The target is a MerR family transcriptional regulator from Nocardia. The site is mostly a long, proline-rich stretch of loop and strand carrying several basic side chains, together with the nearby N-terminus.

Target sequence: MEFETLEEWAQRHGRNLKAVRALAARPDFPAPKRPRPRSGSGTPWQEYDSAELDDWLDRWDAARRPEEVTVPDGTDLDEYRALGAIADLIGRARKTVSQYREHFDAHASYEDRGKRRFYRTGDIIDLLNARLGYGRALDPERDRRRHATSED

The starting design is an 89-residue helical minibinder: SKEEKEFEKEIEDYAQKALEQYKQAVKDAGDEMNIARVKKYIEGMKEGKEDAEEKLKAGEDPDEQKKQIKALDLFIKFLKELLKEKEAQ

Predicted starting complex, target first:
């Protein structure tokens, strides 16, 4: 059994500690296994089984994963569309799609036509699904967070 | 031996300090430490004790395992007393 605190676990997964503490308040969250012998000021001195925490998080995320984003049959994924049009195409609220504009600007192909930006439809669909966990390890930021815990 | 007595005192001091900090944390949690949660914590700490006992038997970091086992015994005893009090209410 490998042990860690909620602070260490939050850092390892790149999650906000306040959000992790809210998860820990849930009745179904794993129980602590032992006291932390030298916890610092304000740090919980409870340690958890790292594997049990990771297994719980996988189930939590899977249970809350929205349905995969799909498009109508015959949709031209190479067509460039404004984000509002893409939201309409996939049956989502425009704000739900447009809130990720900065991410799309960094990772999707686009064309600017005056003051409006048009994105390759397939790229937006793939990026939305990757954020929902349907893309494989195509998100380097997510993979890097898995490697970035505590070594520095 | 003198070294054995010093180490036994170190274990006891560690465990009592940890217990007092834990008692305060439970007090601060108030009603959040309900019957179901206390039962769950007892079982979790029994699992932690079993792990420490296995590691001690395997010779893995024996001084640390002895400290953990002592602390867990105190925690489990405290939580069992707390559970009895809550069930009597």

All structures and binding outcomes here are computed, and none has been measured in an assay. Each step alters the template, meaning the best design so far. Residues belong to the binder unless marked as the target's.

Step 1. What happens with Tyr14 to Leu, Asp51 to Met and Ala71 to Tyr together? Tyr14 rests on target Pro37, Asp51 meets target Met1 and Phe3, and Ala71 grazes target Pro35.

Prediction: The variant underperforms badly in silico and is dropped. It has no reliable bound arrangement, so contacts cannot show which substitution is responsible.

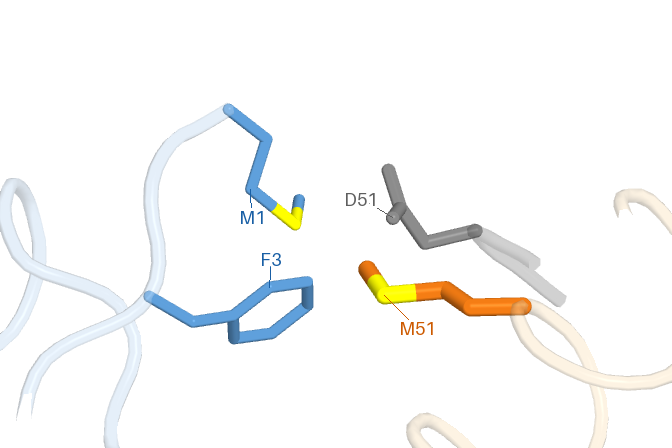
Asp51 to Met near target Met1 and Phe3, with the old side chain gray, the new one orange and target residues blue. In every panel, a dashed line is a polar contact in that particular model; the text follows the consensus of the predictions, so the two can differ.

Step 2. Lys55 hydrogen-bonds to the backbone of target Met1. What does Lys55 to Phe do?

Prediction: Predicted affinity is far lower, and Lys55 stays. The phenylalanine finds no lasting contact. Its ring cannot donate a hydrogen bond, which probably costs the binder an anchor at the target's N-terminus.

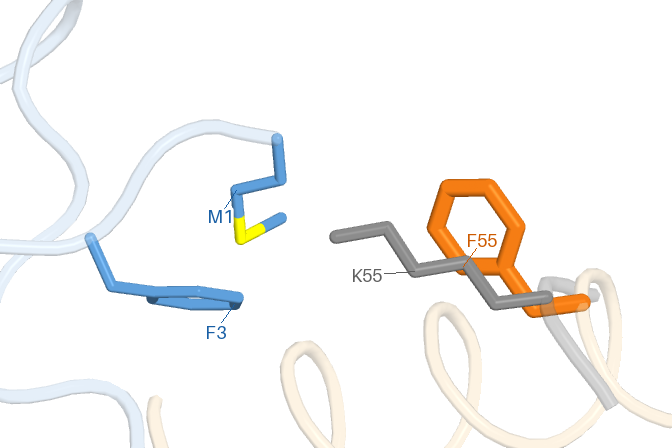
Lys55 to Phe beside target Met1 and Phe3.

Step 3. Gln68, on helix 3, lies against target Arg34. How does Gln68 to Ala fare?

Prediction: Computed binding is about the same, and the template is kept. Alanine only brushes the arginine, suggesting that glutamine's fuller contact adds little.

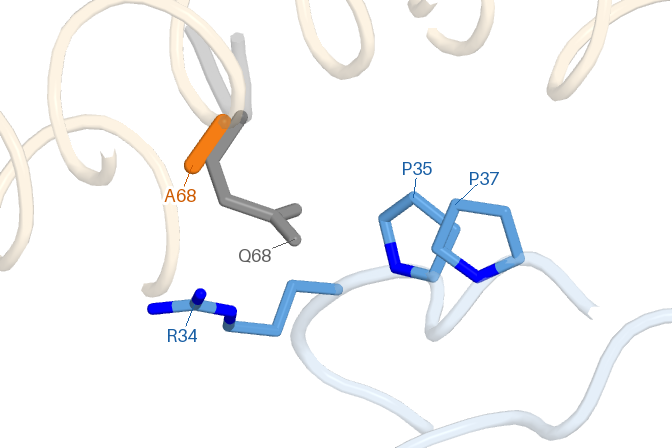
Gln68 to Ala with target Arg34, Pro35 and Pro37.

Step 4. What about Tyr41 to Gln, where helix 2 sits on target Pro32?

Prediction: The substitution is predicted to impair binding and is not kept. Glutamine still reaches the proline, but an aromatic face probably suits that ring better than a flexible amide does.

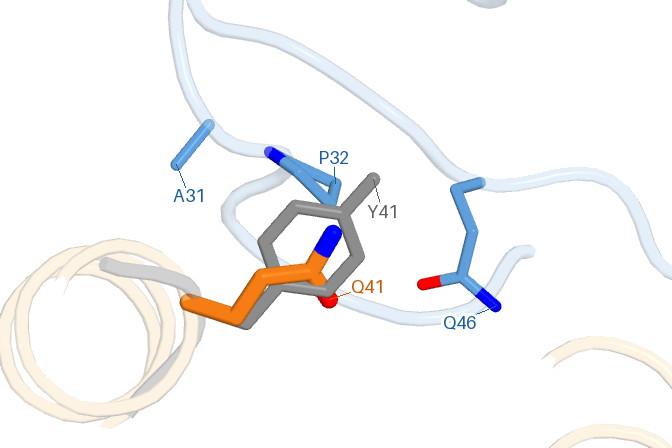
Tyr41 to Gln near target Ala31, Pro32 and Gln46.

Step 5. One turn along, Met45 lightly touches target Pro32 and Lys33. What follows from Met45 to Phe?

Prediction: Predicted affinity is higher, and this becomes the template. Phe45 lies across target Pro32, Lys33 and Arg34, while Gln21 gains contact with target Pro44. The broad, rigid ring likely covers surface that methionine only skims.

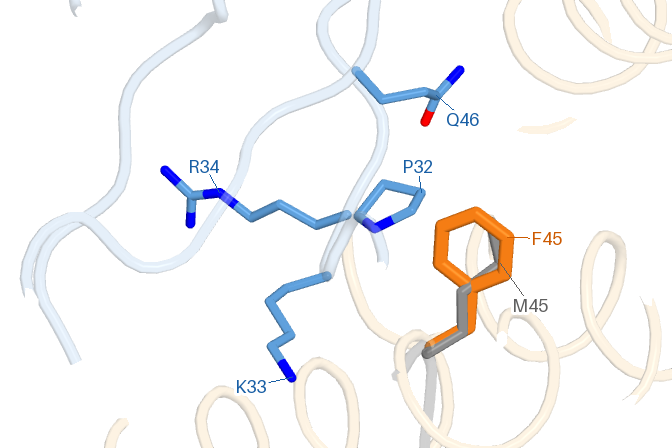
Met45 to Phe beside target Pro32, Lys33 and Arg34.

Step 6. How does helix 2 take Tyr41 to Met, Phe45 to Met and Gly48 to Glu? The two rings cover target Ala31 through Arg34, and Gly48 just reaches target Lys33.

Prediction: Modelled binding is much weaker, with no dependable placement on the target, so the template stands. Losing both rings is a plausible cause given steps 4 and 5, though the glutamate may contribute.

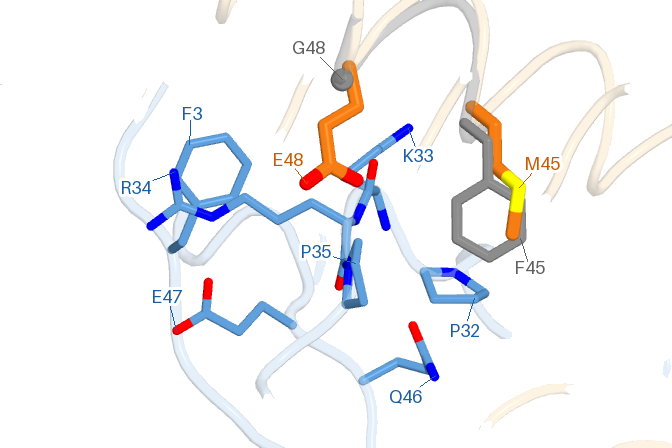
Phe45 to Met and Gly48 to Glu, overlaid on the template's pose near target Phe3 and Pro32 through Pro35.

Step 7. Tyr14 contacts target Pro37, Gly44 skims target Ala31 through Lys33, and Phe75 leans on target Pro35. What comes of Tyr14 to Leu, Gly44 to Asp and Phe75 to Thr?

Prediction: The trio is predicted to impair binding severely and is discarded. No convincing complex emerges. Aspartate might crowd the close approach that glycine allows, and Tyr14 to Leu also appears in step 1, but neither is tested alone.

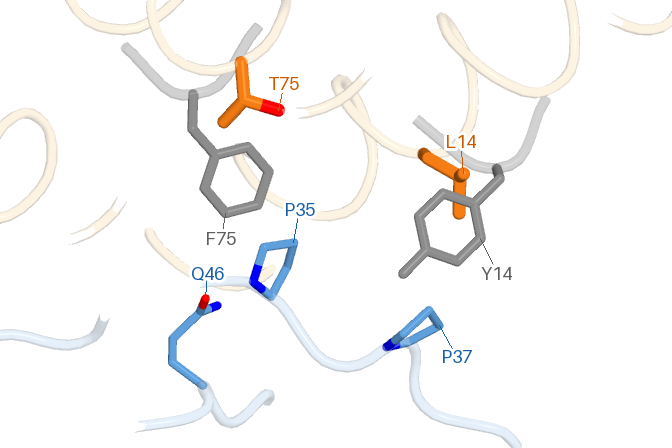
Tyr14 to Leu and Phe75 to Thr, overlaid on the template's pose near target Pro35, Pro37 and Gln46.

Step 8. What if Phe75 to Thr comes with Ile11 to Val and Tyr22 to Leu? Phe75 meets target Pro35, Tyr22 meets target Gln46, and Ile11 has no stable target contact.

Prediction: This design outperforms the template in silico and replaces it. Val11 stays off the target, Leu22 grazes target Pro44, and Thr75 grazes target Pro35. Lys17 now reaches target Pro37 and Ser39, and Phe45 picks up target Pro35 as Leu72 loses it. Smaller side chains may let the loop settle differently, although the credit belongs to the set.

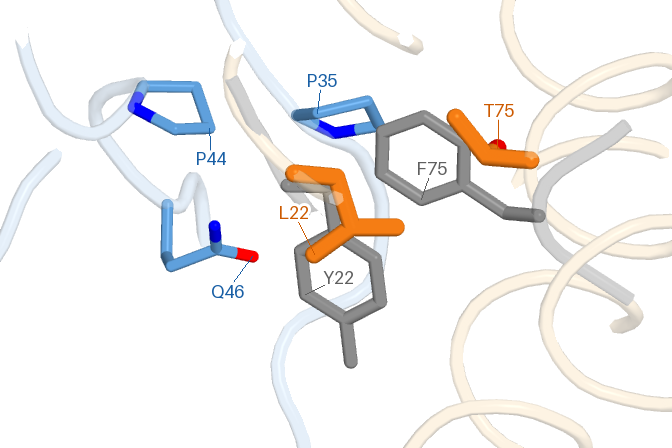
Tyr22 to Leu and Phe75 to Thr with target Pro35, Pro44 and Gln46.

Step 9. Tyr41 rests on target Pro32, while Ala71 and Leu79 make no consistent target contact. Where do Tyr41 to His, Ala71 to Ser and Leu79 to Tyr lead?

Prediction: Together they are predicted to improve binding, and all three carry forward. His41 keeps a ring on the proline, Ser71 brushes target Pro35, and Tyr79 finds no regular partner. Leu22 settles onto target Pro44, while Lys40 leaves target Ala31. These small shifts do not clearly explain the gain.

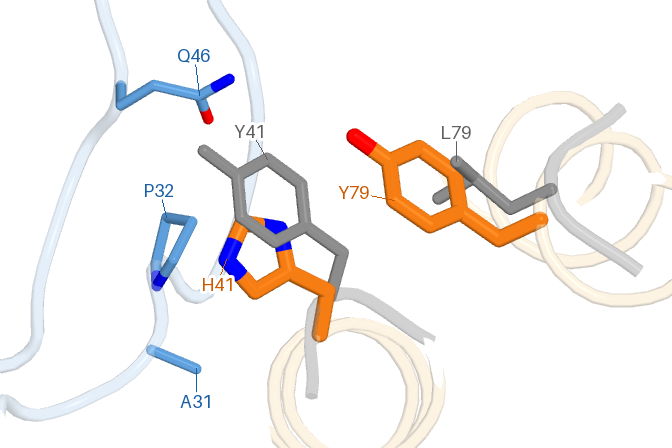
Tyr41 to His and Leu79 to Tyr with target Ala31, Pro32 and Gln46.

Step 10. Gln68 still lies against target Arg34. What is the effect of Gln68 to Asp?

Prediction: Predicted affinity is lower, so glutamine remains. Yet Asp68 keeps the contact and forms salt bridges with target Arg34 and Arg36, and Tyr14 gains a hydrogen bond to the latter. The contacts do not explain the loss; perhaps stripping water from the charges costs more than pairing them returns.

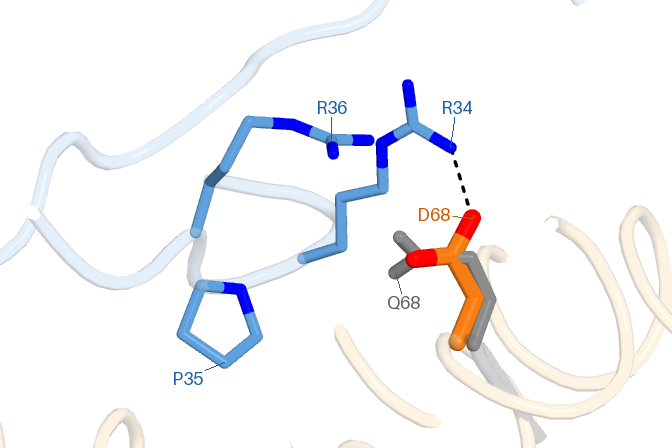
Gln68 to Asp beside target Arg34, Pro35 and Arg36.

Step 11. On helix 1, Tyr14 and Lys17 touch target Pro37, Lys17 hydrogen-bonds to the backbone of target Arg38 and Ser39, and Leu22 contacts target Pro35 and Pro44. How do Tyr14 to Arg, Lys17 to Ser and Leu22 to Phe compare?

Prediction: The variant roughly ties in silico and is not adopted. The binder shifts: Arg14 meets target Pro35 and Pro44, Ser17 meets target Pro44, and Phe22 disengages. Glu10 forms a salt bridge with target Arg38, and Gln21 trades a backbone hydrogen bond at target Arg38 for one at target Pro44. The new contacts seem to offset the lost ones.

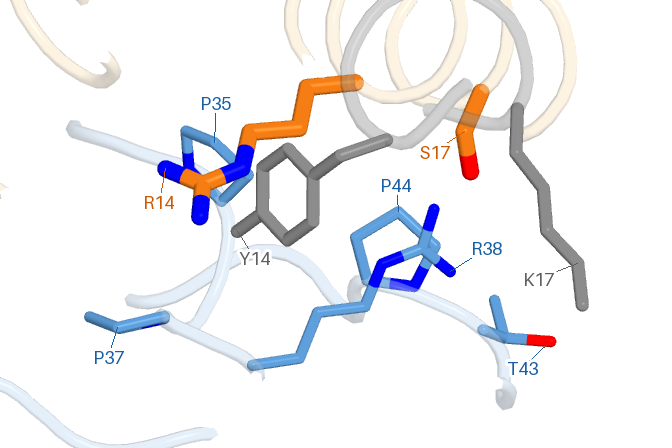
Lys17 to Ser and Tyr14 to Arg near target Pro35, Pro37, Arg38 and Pro44, with the old binder laid onto the new pose.

Step 12. Gln21 nestles among target Pro37, Arg38 and Pro44, hydrogen-bonding to the backbone of target Arg38 and Gly40. What does Gln21 to Trp bring?

Prediction: Expected affinity falls sharply, and Gln21 is retained. Tryptophan touches the same three residues without those hydrogen bonds, while Lys17 loses target Ser39 and Leu22 loses target Pro44. A slim amide apparently holds this loop in a way that a bulky ring cannot.

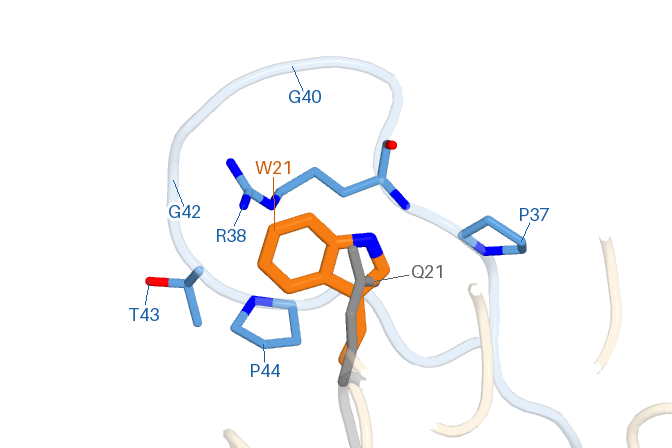
Gln21 to Trp among target Pro37, Arg38, Gly40 and Pro44.

Step 13. What about Lys17 to Glu, Leu22 to Ala and Gly48 to Ala? Lys17 bonds to the target loop's backbone, Leu22 contacts target Pro35 and Pro44, and Gly48 skims target Lys33.

Prediction: The set underperforms by a wide margin in silico and is left behind. Glu17 touches target Pro37 and Arg38 without backbone bonds, and Ala22 scarcely reaches target Pro35. Ala48 fits against target Phe3 and Lys33, but Gln21 and Lys40 lose their bonds to target Gly40 and Pro27, respectively. Lost hydrogen bonds probably outweigh the added packing.

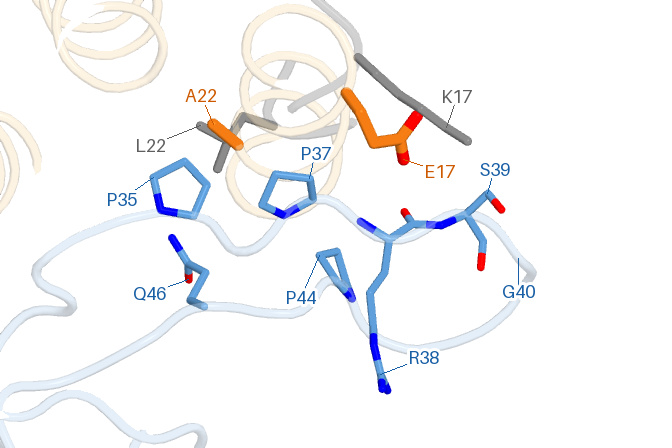
Lys17 to Glu and Leu22 to Ala near target Pro35, Pro37, Arg38, Ser39 and Pro44.

Step 14. Arg37 brushes target Ala24 and Ala25, Phe45 spans target Pro32 through Pro35, and Glu64 has no settled target contact. How do Arg37 to Lys, Phe45 to Leu and Glu64 to Arg fare?

Prediction: They are predicted to impair binding greatly, and none is kept. Lys37 loses touch, Leu45 only skims the stretch that the ring covered, and Arg64 sits near target Arg34. Poorer packing and charge repulsion may both contribute.

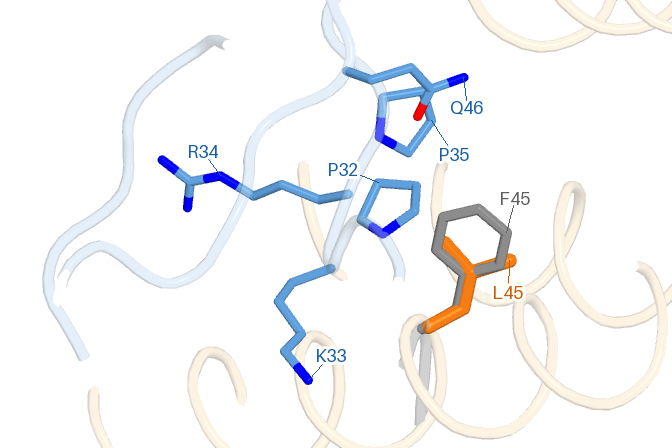
Phe45 to Leu beside target Pro32 through Pro35.

Step 15. Lys17 and Gln21 bond to the target loop's backbone, and Leu72 rests on target Arg34. What results from Lys17 to Glu, Gln21 to Ile and Leu72 to Tyr?

Prediction: Predicted affinity is far lower, no trustworthy pose is found, and the template holds. Neither glutamate nor isoleucine offers a side-chain donor for backbone carbonyls, a likely problem given steps 12 and 13, though the tyrosine's effect cannot be separated.

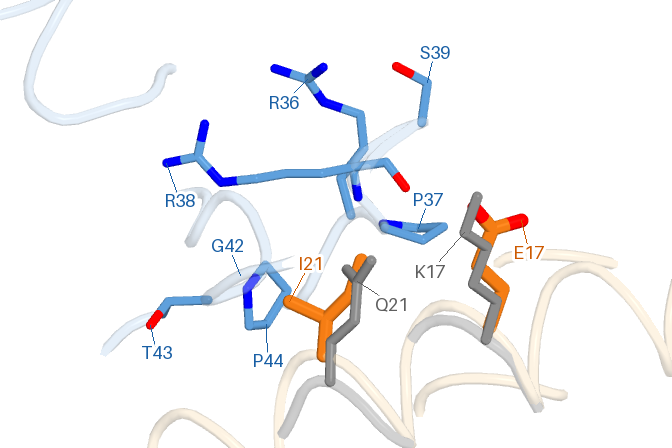
Gln21 to Ile and Lys17 to Glu, overlaid on the template's pose near target Pro37, Arg38, Ser39 and Pro44.

The best design comes from step 9 and far outperforms the start in silico. It carries Ile11 to Val, Tyr22 to Leu, Tyr41 to His, Met45 to Phe, Ala71 to Ser, Phe75 to Thr and Leu79 to Tyr.

Final sequence: SKEEKEFEKEVEDYAQKALEQLKQAVKDAGDEMNIARVKKHIEGFKEGKEDAEEKLKAGEDPDEQKKQIKSLDLTIKFYKELLKEKEAQ

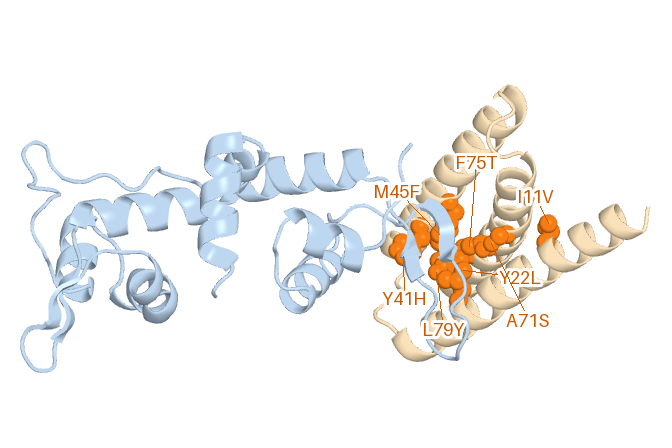
The final complex, with the target pale blue, the binder pale orange and side chains that differ from the start as orange spheres.

What does this target want from a binder? The predictions favor aromatic rings on helix 2: Phe45 across target Pro32 through Pro35, and histidine or tyrosine at position 41 on target Pro32. They also favor side chains that donate hydrogen bonds to exposed backbone, most clearly Gln21 at target Arg38 and Gly40, and Lys55 at target Met1. Lys17 and Lys40 make similar bonds, although serine at 17 is tolerated in one shifted arrangement. Around this core, Tyr14 and Leu22 rest on target prolines, and smaller residues at 22 and 75 are favored as part of a combination.

The predictions argue against removing the rings at 41 and 45 or replacing the donors at 21 and 55 with large hydrophobic groups. They also caution against adding acids simply because the site is basic: aspartate at 68 lowers predicted affinity despite its salt bridges, and every combination placing an acid at 17, 44 or 48 underperforms in silico.